Redesigning a minibinder against ketohydroxyglutarate aldolase

We begin with a minibinder of 69 residues and three helices, which sat across the strands and neighbouring loops of its target, ketohydroxyglutarate aldolase from Alcaligenaceae. Every structure and outcome here is a computed prediction, plausible but untested by experiment.

The target sequence: MSRIRLTVLLREDWRDRYPLVLEACRQAGLEVERELGAIGAIAGSIEEDRLAALSAVEGVSAVERERMNFTQPESPCGPGDGKQDDDKSTR

The starting binder: SPFGYSIEEVNDQLVDVLKSGMYTYRLLSAFIKRLKEKIKENADQDTTEYEKNLKEAEEKLEELEKEMQ

Predicted structure:
């Protein structure tokens, strides 16, 4: 039931077939957010229990989970900056 | 079609990724490598904007390296 954000990296010898891999990833359950064809990658989200199927798609070299990397003031979002209430109170 | 992205397309995708904050070490490394290649190929034109974005991507990569240590 958890969705995770990730980046799919294509094999170099499959990058000329980017649209085919993209569609196969969608069929595996990937919700595509960014097409990063310049480096043979797809950014998106998927249900966590579909991750194994996504990794098995032909032409996929790697699947990497992403974390939020907002770099305004160069720190992850956290309680040490904004002086807001604890983020635990906003679930 | 060939695996042919222009320097503008490589740069635009990198900028988009940087603005989104959704990237990994490998993703940034791949963009850095690709953009460096394109800058060399386009050295006969003004590459100042691309070099600026390359530097920003390298800074973000360094930040990720610190977190991995």
């Amino acid at each position: 039931m958890s969705r995770i954000r990730l980046t799919v990296l294509l094999r170099e010898d499959w990058r000329d077939r980017y649209p085919l891999v993209l569609e196969a990833c969608r069929q595996a359950g990937l919700e595509v957010e960014r097409e990063l064809g310049a480096i043979g990658a797809i950014a998106g989200s998927i249900e966590e229990d579909r991750l194994a199927a996504l990794s098995a798609v032909e032409g996929v070299s790697a699947v990497e989970r992403e974390r939020m990397n907002f770099t305004q003031p160069e720190s992850p979002c956290g309680p040490g900056d904004g002086k807001q209430d604890d983020d635990k109170s906003t679930r | 079609s060939p695996f042919g992205y222009s320097i503008e397309e490589v740069n635009d995708q990198l900028v988009d990724v940087l603005k989104s904050g959704m990237y990994t070490y490998r993703l940034l490394s791949a963009f850095i490598k690709r953009l460096k290649e394109k800058i060399k190929e386009n050295a006969d034109q003004d590459t100042t904007e691309y070099e600026k974005n390359l530097k920003e991507a390298e800074e973000k990569l360094e930040e990720l390296e610190k977190e991995m240590q």

At one end, binder Tyr5, Val10, Gln13 and Val17 gathered around target Leu36, Gly37 and Ala38, while the second helix covered target Ile39. At the other, the binder's loop from Gly21 to Thr24 ran alongside target Glu64 to Asn69, and binder Arg26 formed a salt bridge with target Glu64. Each mutant was made from, and compared with, the best design so far, which I'll call the parent.

1. The first mutant was p.Gly21Glu/p.Leu27Phe. The backbone of binder Gly21 had hydrogen-bonded to target Asn69, and Leu27, in the second helix, had rested on target Thr7, Leu36 and Ile39. In this mutant, predicted recognition of the target was far poorer. The binder shifted, Glu21 bonded to target Thr71 instead, and binder Thr24 lost its hydrogen bond to target Glu64, although Phe27 kept the leucine's partners. Either the loss of glycine's flexibility or the bulk of the ring could have been responsible.

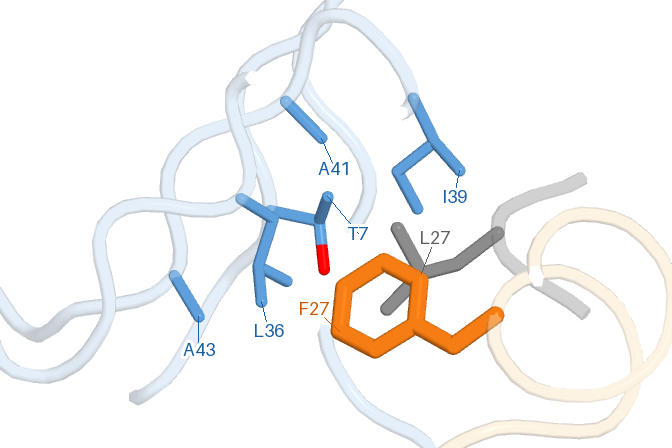
The change p.Leu27Phe, with the old side chain in gray, the new one in orange, and target Thr7, Leu36 and Ile39 in blue. These views use one predicted model apiece and draw its polar contacts as dashes; the description keeps to bonds found in a majority of the models.

2. Next came p.Phe3Tyr/p.Glu58Gln. Binder Phe3, in the opening loop, had leaned on target Arg15, while Glu58, in the third helix, had no regular partner. With these changes, the complex was expected to form about as readily, and the parent stayed. Neither new residue held on to the target, which suggests that the Phe3 contact contributed little.

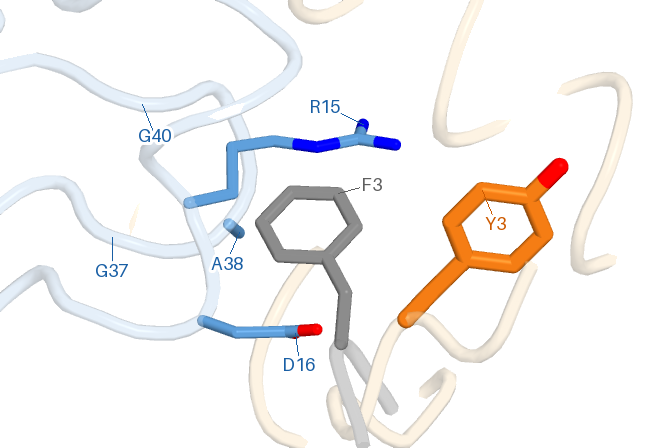
The change p.Phe3Tyr near target Arg15, Asp16, Gly37 and Ala38.

3. The pair p.Leu27Ala/p.Ala30Leu exchanged side chains one turn apart on the second helix. Leu27 had touched target Thr7, Leu36 and Ile39, and Ala30 only Ile39. Binding rose, according to the model, and this mutant became the parent. In a shifted pose, Leu30 lay against target Ile39, Ala27 just grazed Thr7 and Ile39, and binder Glu67 gained a salt bridge to target Arg67. Moving the hydrophobic bulk along the helix may have let the whole binder settle better, though neither change was tested alone.

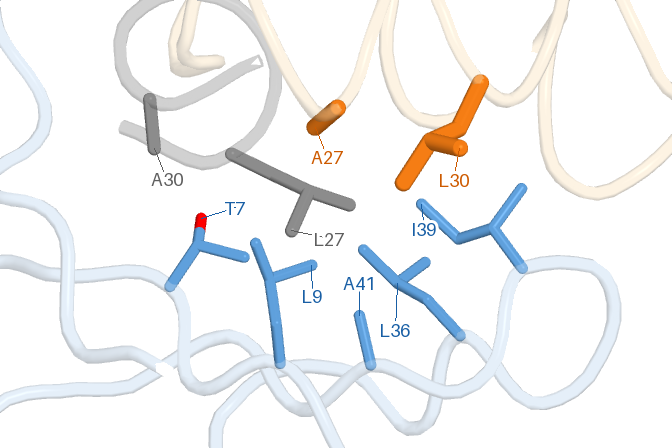
The changes p.Leu27Ala/p.Ala30Leu with target Thr7, Leu9, Leu36 and Ile39.

4. Then came p.Lys19Glu/p.Arg34Val. Binder Lys19, in the first helix, had made no lasting contact, and the binder's Arg34, in the second, had sat near target Arg15. Engagement with the target was predicted to intensify, and both changes were carried forward. Val34 brushed target Ala38 and Ile39, while Glu19 remained free. Relief of repulsion between the arginines is a plausible reason, and both changes also made the binder more negative, which may suit an arginine-rich site.

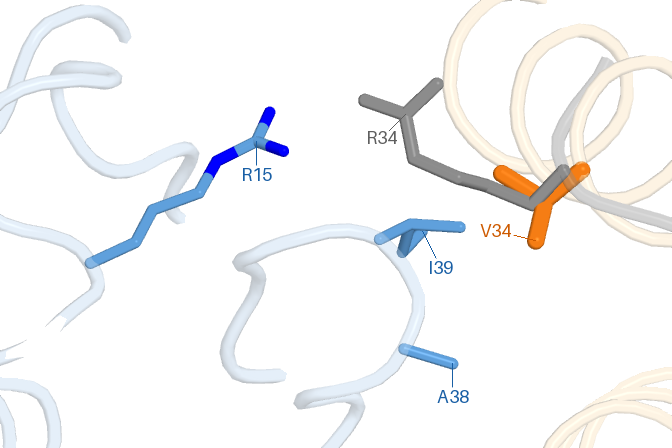
The change p.Arg34Val beside target Arg15, Ala38 and Ile39.

5. In p.Asp44His/p.Lys60Arg, the changes fell on a binder loop and the third helix. Asp44 had no steady contact with the target, and by this stage neither did Lys60. Set against the parent, the mutant was computed to be about equivalent and was not kept. His44 and Arg60 found no partners either, which probably explains the indifference.

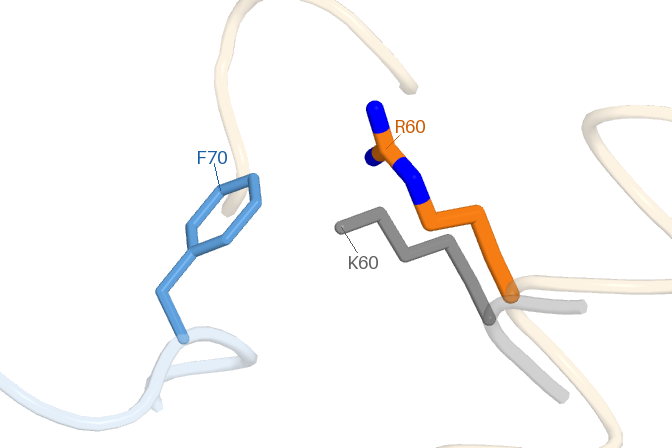
The change p.Lys60Arg with target Phe70.

6. The mutant p.Lys60Arg/p.Leu61Ala altered neighbours in the third helix, neither of which had engaged the target. Modelled recognition was essentially intact, and the parent was retained. The new side chains also stayed clear of the target, and binder Thr24 stopped packing against target Glu64. Apparently both that loss and the trimming of the leucine were tolerable.

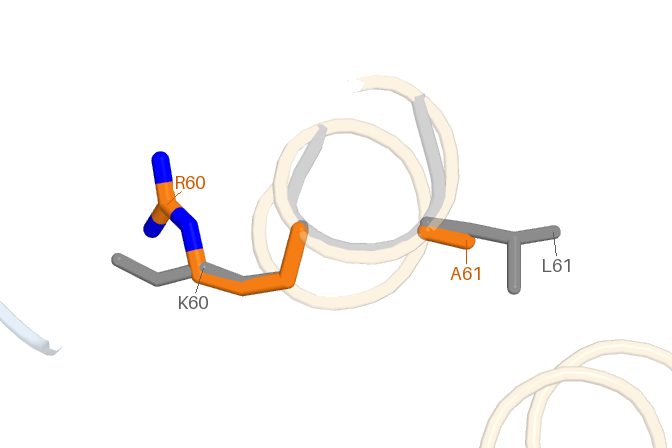
The changes p.Lys60Arg/p.Leu61Ala, with the parent laid onto the new pose and no target residue near enough to draw.

7. With p.Glu19Arg/p.Ser20Thr we return to the end of the first helix, where Glu19 had no partner and Ser20 had lightly touched the target's Arg34. The complex was predicted to form less readily, so the changes were dropped. Arg19 made no steady contact, and Thr20 only skimmed target Arg34 and Phe70. These contacts don't explain the decline, although a positive charge at position 19 may be unwelcome near the target's arginines.

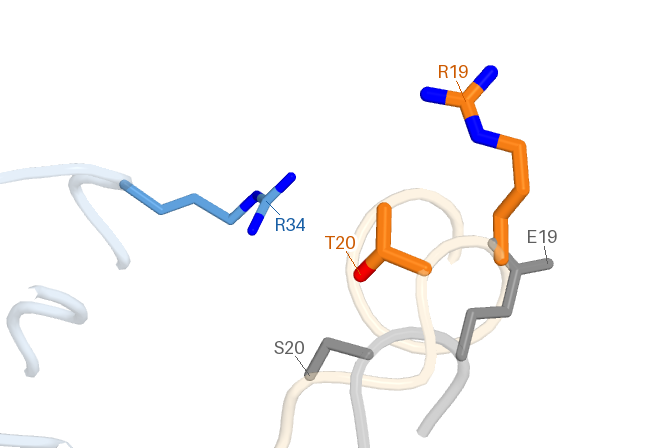
The changes p.Glu19Arg/p.Ser20Thr near target Arg34.

8. The mutant p.Lys60Arg/p.Leu64Met involved the third helix, where Lys60 had been unengaged and Leu64 had just reached target Arg67 and Asn69. Modelled binding rose, and this became the parent. Met64 now packed against target Arg67, while Arg60 had no steady partner. Methionine's long, flexible chain can lie along the hydrocarbon part of an arginine. Since Arg60 had already appeared in two neutral mutants, Met64 seems the likelier contributor, though it was never isolated.

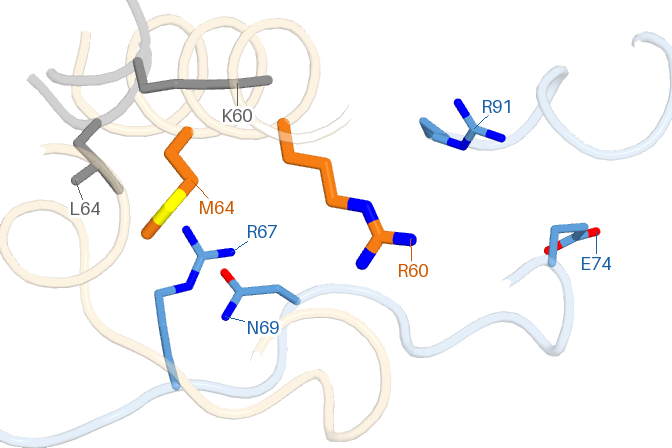
The changes p.Lys60Arg/p.Leu64Met with target Arg67, Asn69, Glu74 and Arg91.

9. Next was p.Pro2Ala/p.Lys55Ala, in the binder's opening loop and third helix, at positions without lasting target contacts. Predicted engagement remained about steady, and the parent stayed. Neither alanine picked up a contact, so the interface probably had little use for either original side chain.

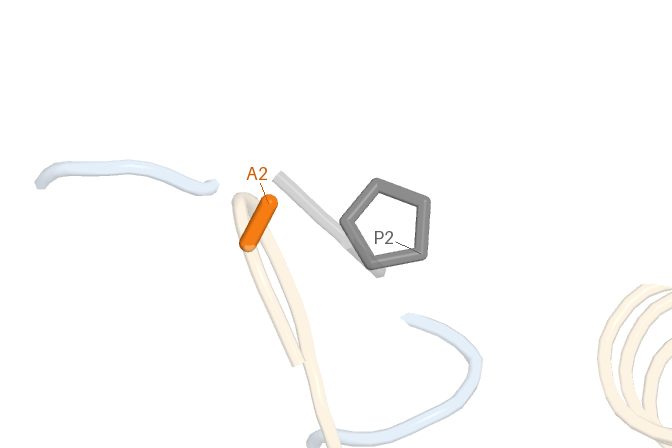
The change p.Pro2Ala, with the parent overlaid on the new pose and no target residue within drawing range.

10. Now consider p.Gln13Asn/p.Arg60Lys. Binder Gln13, in the first helix, had lain against target Leu36 and hydrogen-bonded to the backbone of Gly37 and Ala38; Arg60 had been free. Against the parent, the computed result was far worse. Asn13 merely grazed target Glu35, and Lys60 target Thr71. Asparagine carries the same amide on a chain one carbon shorter, and probably could not reach the target's backbone. Lysine had served at position 60 in earlier parents, making it the less likely cause.

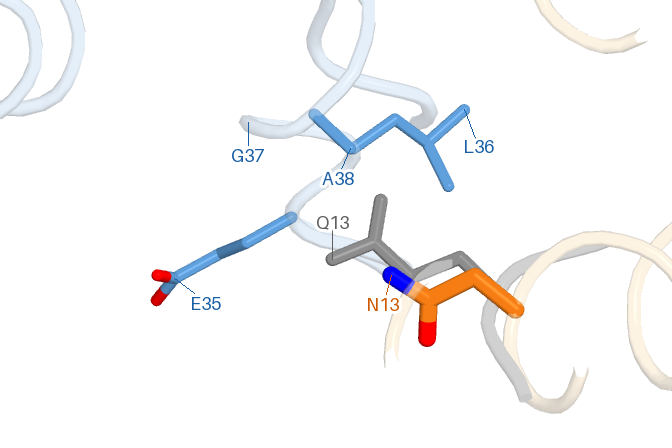
The change p.Gln13Asn beside target Glu35, Leu36, Gly37 and Ala38.

11. The pair p.Ser20Thr/p.Ala27Gly changed two small binder residues. Ser20 had brushed target Arg34, and Ala27 target Thr7 and Ile39. Recognition in this mutant was predicted to be far poorer. Thr20 still brushed Arg34 and Gly27 skimmed target Ile39 and Glu64, but the binder moved. Its Arg26 gained a backbone hydrogen bond to target Glu64, while its Met22 came away from target Glu66, Arg67 and Met68. Glycine may have loosened the second helix, although Thr20 had also featured in an earlier decline.

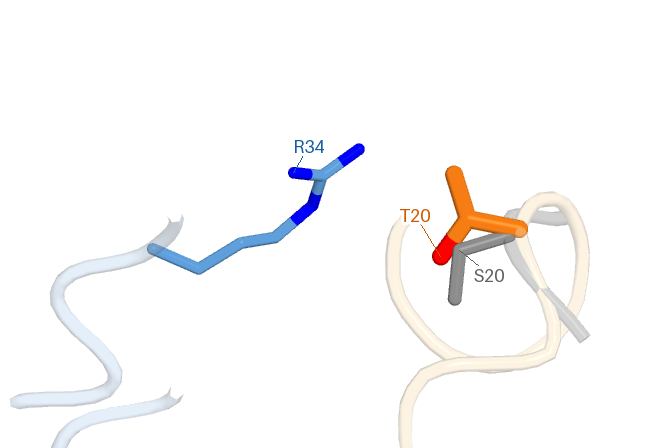
The change p.Ser20Thr near target Arg34, with the parent laid onto the new pose.

12. In p.Glu56Arg/p.Glu67Gln, both changes lay in the third helix. Glu56 had no target partner, whereas Glu67 had formed the salt bridge with target Arg67. The complex was expected to form about as readily, and the parent was kept. Arg56 stayed unengaged and Gln67 touched Arg67 only lightly. The bridge thus seemed dispensable, as ion pairs exposed to water often are.

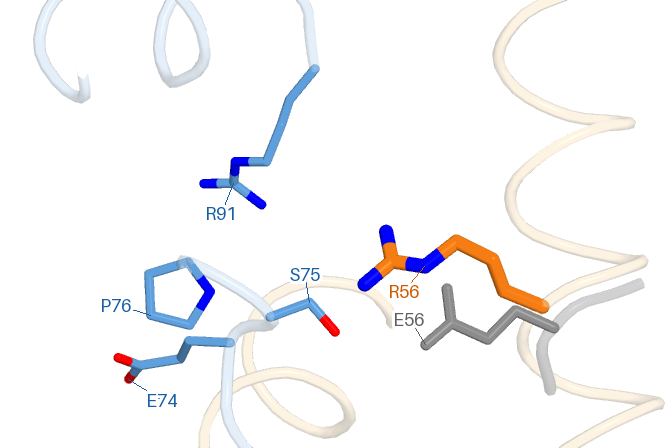
The change p.Glu56Arg with target Glu74, Ser75, Pro76 and Arg91.

13. Then came p.Val15Ala/p.Tyr23Gln. Val15, in the first helix, had no steady target contact, while Tyr23, in the following loop, had packed against target Asn69 and bonded to it through the backbone. Binding dropped sharply, according to the model. Gln23 made a backbone hydrogen bond with target Glu66 instead, and binder Tyr25 and Arg26 did likewise with target Glu64. In this altered pose, binder Gly21 lost target Asn69 and Met22 lost target Arg67. The aromatic ring may have kept the loop in register, though Val15 could have supported the binder's fold.

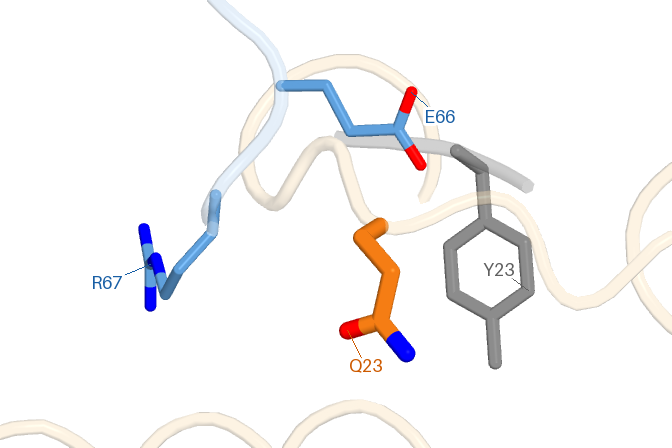
The change p.Tyr23Gln near target Glu66 and Arg67, with the parent overlaid on the new pose.

14. The mutant p.Tyr5Val/p.Gln13Leu altered two residues facing the same target loop. Binder Tyr5 had covered target Gly37 and Ala38, and Gln13 had bonded to their backbone while resting on Leu36. Predicted engagement faded severely. The model could not place this binder reliably, so I have no new contacts to describe. Leucine's side chain cannot form hydrogen bonds and valine covers much less surface than tyrosine, so this end of the interface may have lost its anchor.

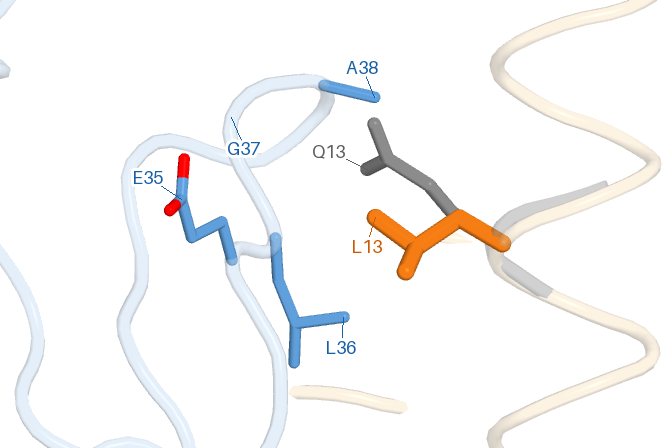
The change p.Gln13Leu beside target Glu35 to Ala38, with the mutant laid onto the parent's pose.

15. Next was p.Arg26Asp/p.Met64Ser. Binder Arg26, in the second helix, had rested on target Leu9 and paired with target Glu64, and binder Met64 had lain against target Arg67. Compared with the parent, the prediction was far worse. Asp26 put a negative charge against Glu64, and Ser64 lost touch with the target. The binder shifted, parting its Gly21 from target Asn69 and its Met22 from target Arg67. Turning attraction into repulsion probably hurt, and the missing methionine may have added to the cost.

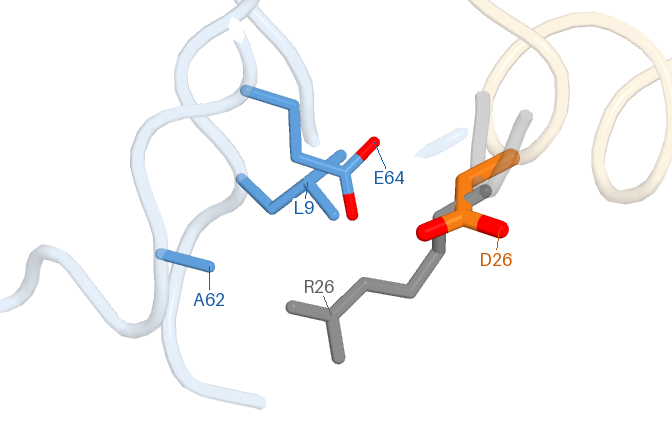
The change p.Arg26Asp with target Leu9, Ala62 and Glu64.

16. In p.Ser20Trp/p.Glu63Gln, the old serine had grazed target Arg34, and the glutamate, in the third helix, had no partner. Modelled recognition was far poorer. Trp20 and binder Asp16 both packed against target Arg34, and Gln63 stayed free, but binder Met22 lost its packing with target Glu66 and Arg67. The large ring may have gained its local contact at the expense of the adjoining loop.

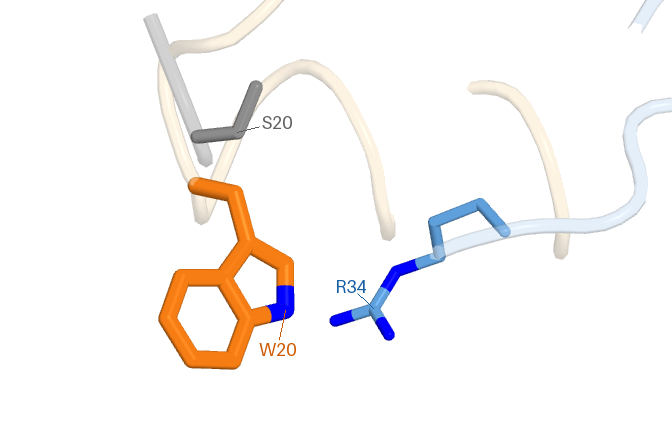
The change p.Ser20Trp beside target Arg34.

17. The pair p.Ser20Val/p.Glu63Asn revisited the same binder residues, the serine at the edge of target Arg34 and the unengaged glutamate. The complex was predicted to form about as readily, and the parent stayed. Val20 lightly touched target Arg5, Arg34 and Met68, Asn63 had no partner, and binder Arg60 settled against target Thr71. Valine is about the size of threonine, so bulk alone is an unlikely explanation for the earlier Thr20 results.

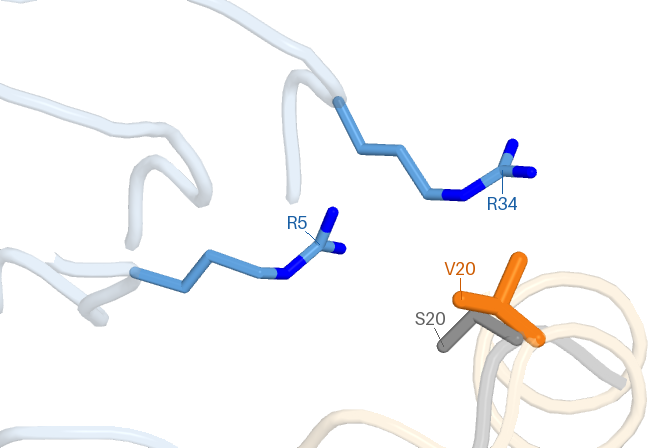
The change p.Ser20Val with target Arg5 and Arg34.

18. The mutant p.Pro2Ala/p.Glu62Ala changed the opening loop and third helix, where neither residue had held a target contact. Modelled binding stayed about level, and the changes were not adopted. Both alanines remained off the interface, which is probably why they mattered so little.

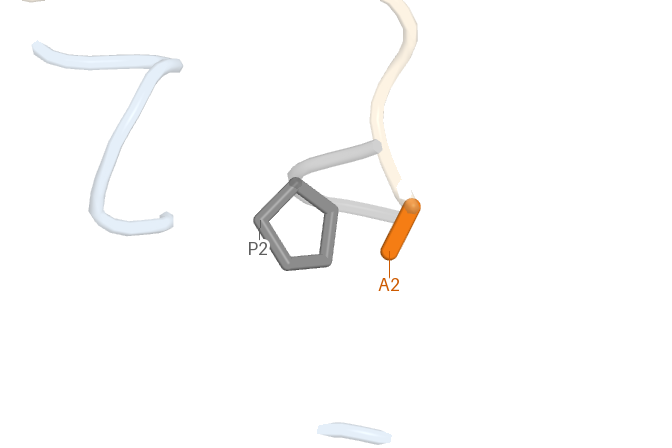
The change p.Pro2Ala, with the parent laid onto the new pose and no target residue close enough to show.

The best design overall was therefore mutant 8, carrying p.Lys19Glu/p.Leu27Ala/p.Ala30Leu/p.Arg34Val/p.Lys60Arg/p.Leu64Met. It was predicted to bind far better than the starting design, and its interface was modelled with confidence.

Its sequence: SPFGYSIEEVNDQLVDVLESGMYTYRALSLFIKVLKEKIKENADQDTTEYEKNLKEAEERLEEMEKEMQ

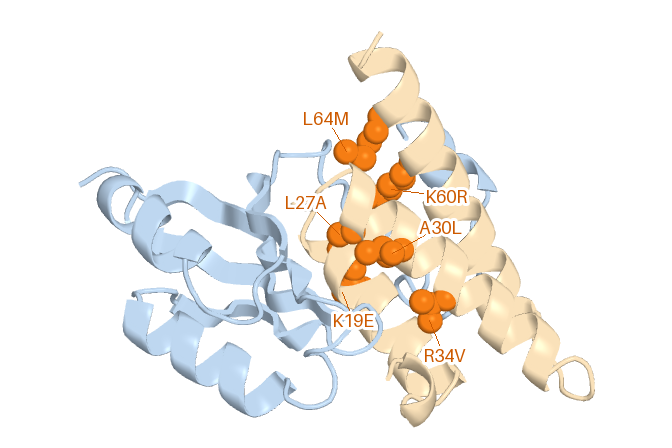
The whole final complex, with the target in pale blue, the binder in pale orange, and side chains that differ from the start as orange spheres.

So what does this target want? Around target Leu36, Gly37 and Ala38, the predictions favored a glutamine at binder position 13, long enough to hydrogen-bond to the backbone, with Tyr5, Val10 and Val17 packing around it. Over target Ile39, they favored hydrophobic Leu30 and Phe31, together with a small alanine at 27. Along target Glu64 to Asn69, they favored a binder loop held in register by Gly21, Met22, aromatic Tyr23 and hydrogen-bonding Thr24. Beside that loop, they favored a positive Arg26 facing target Glu64 and a flexible, hydrophobic Met64 against target Arg67. Removing positive charge from binder positions 19 and 34 together also helped in the model.

What to avoid is less certain, because the changes came in pairs. The predictions went against mutants with a shorter or nonpolar residue at binder position 13, arginine at 19, threonine or tryptophan at 20, an acid at 21 or 26, glutamine at 23, and glycine or phenylalanine at 27. Most changes away from the interface made little difference. Above all, the predictions favored keeping Gln13 and the loop around Met22 seated, since new contacts did not make up for disturbing them.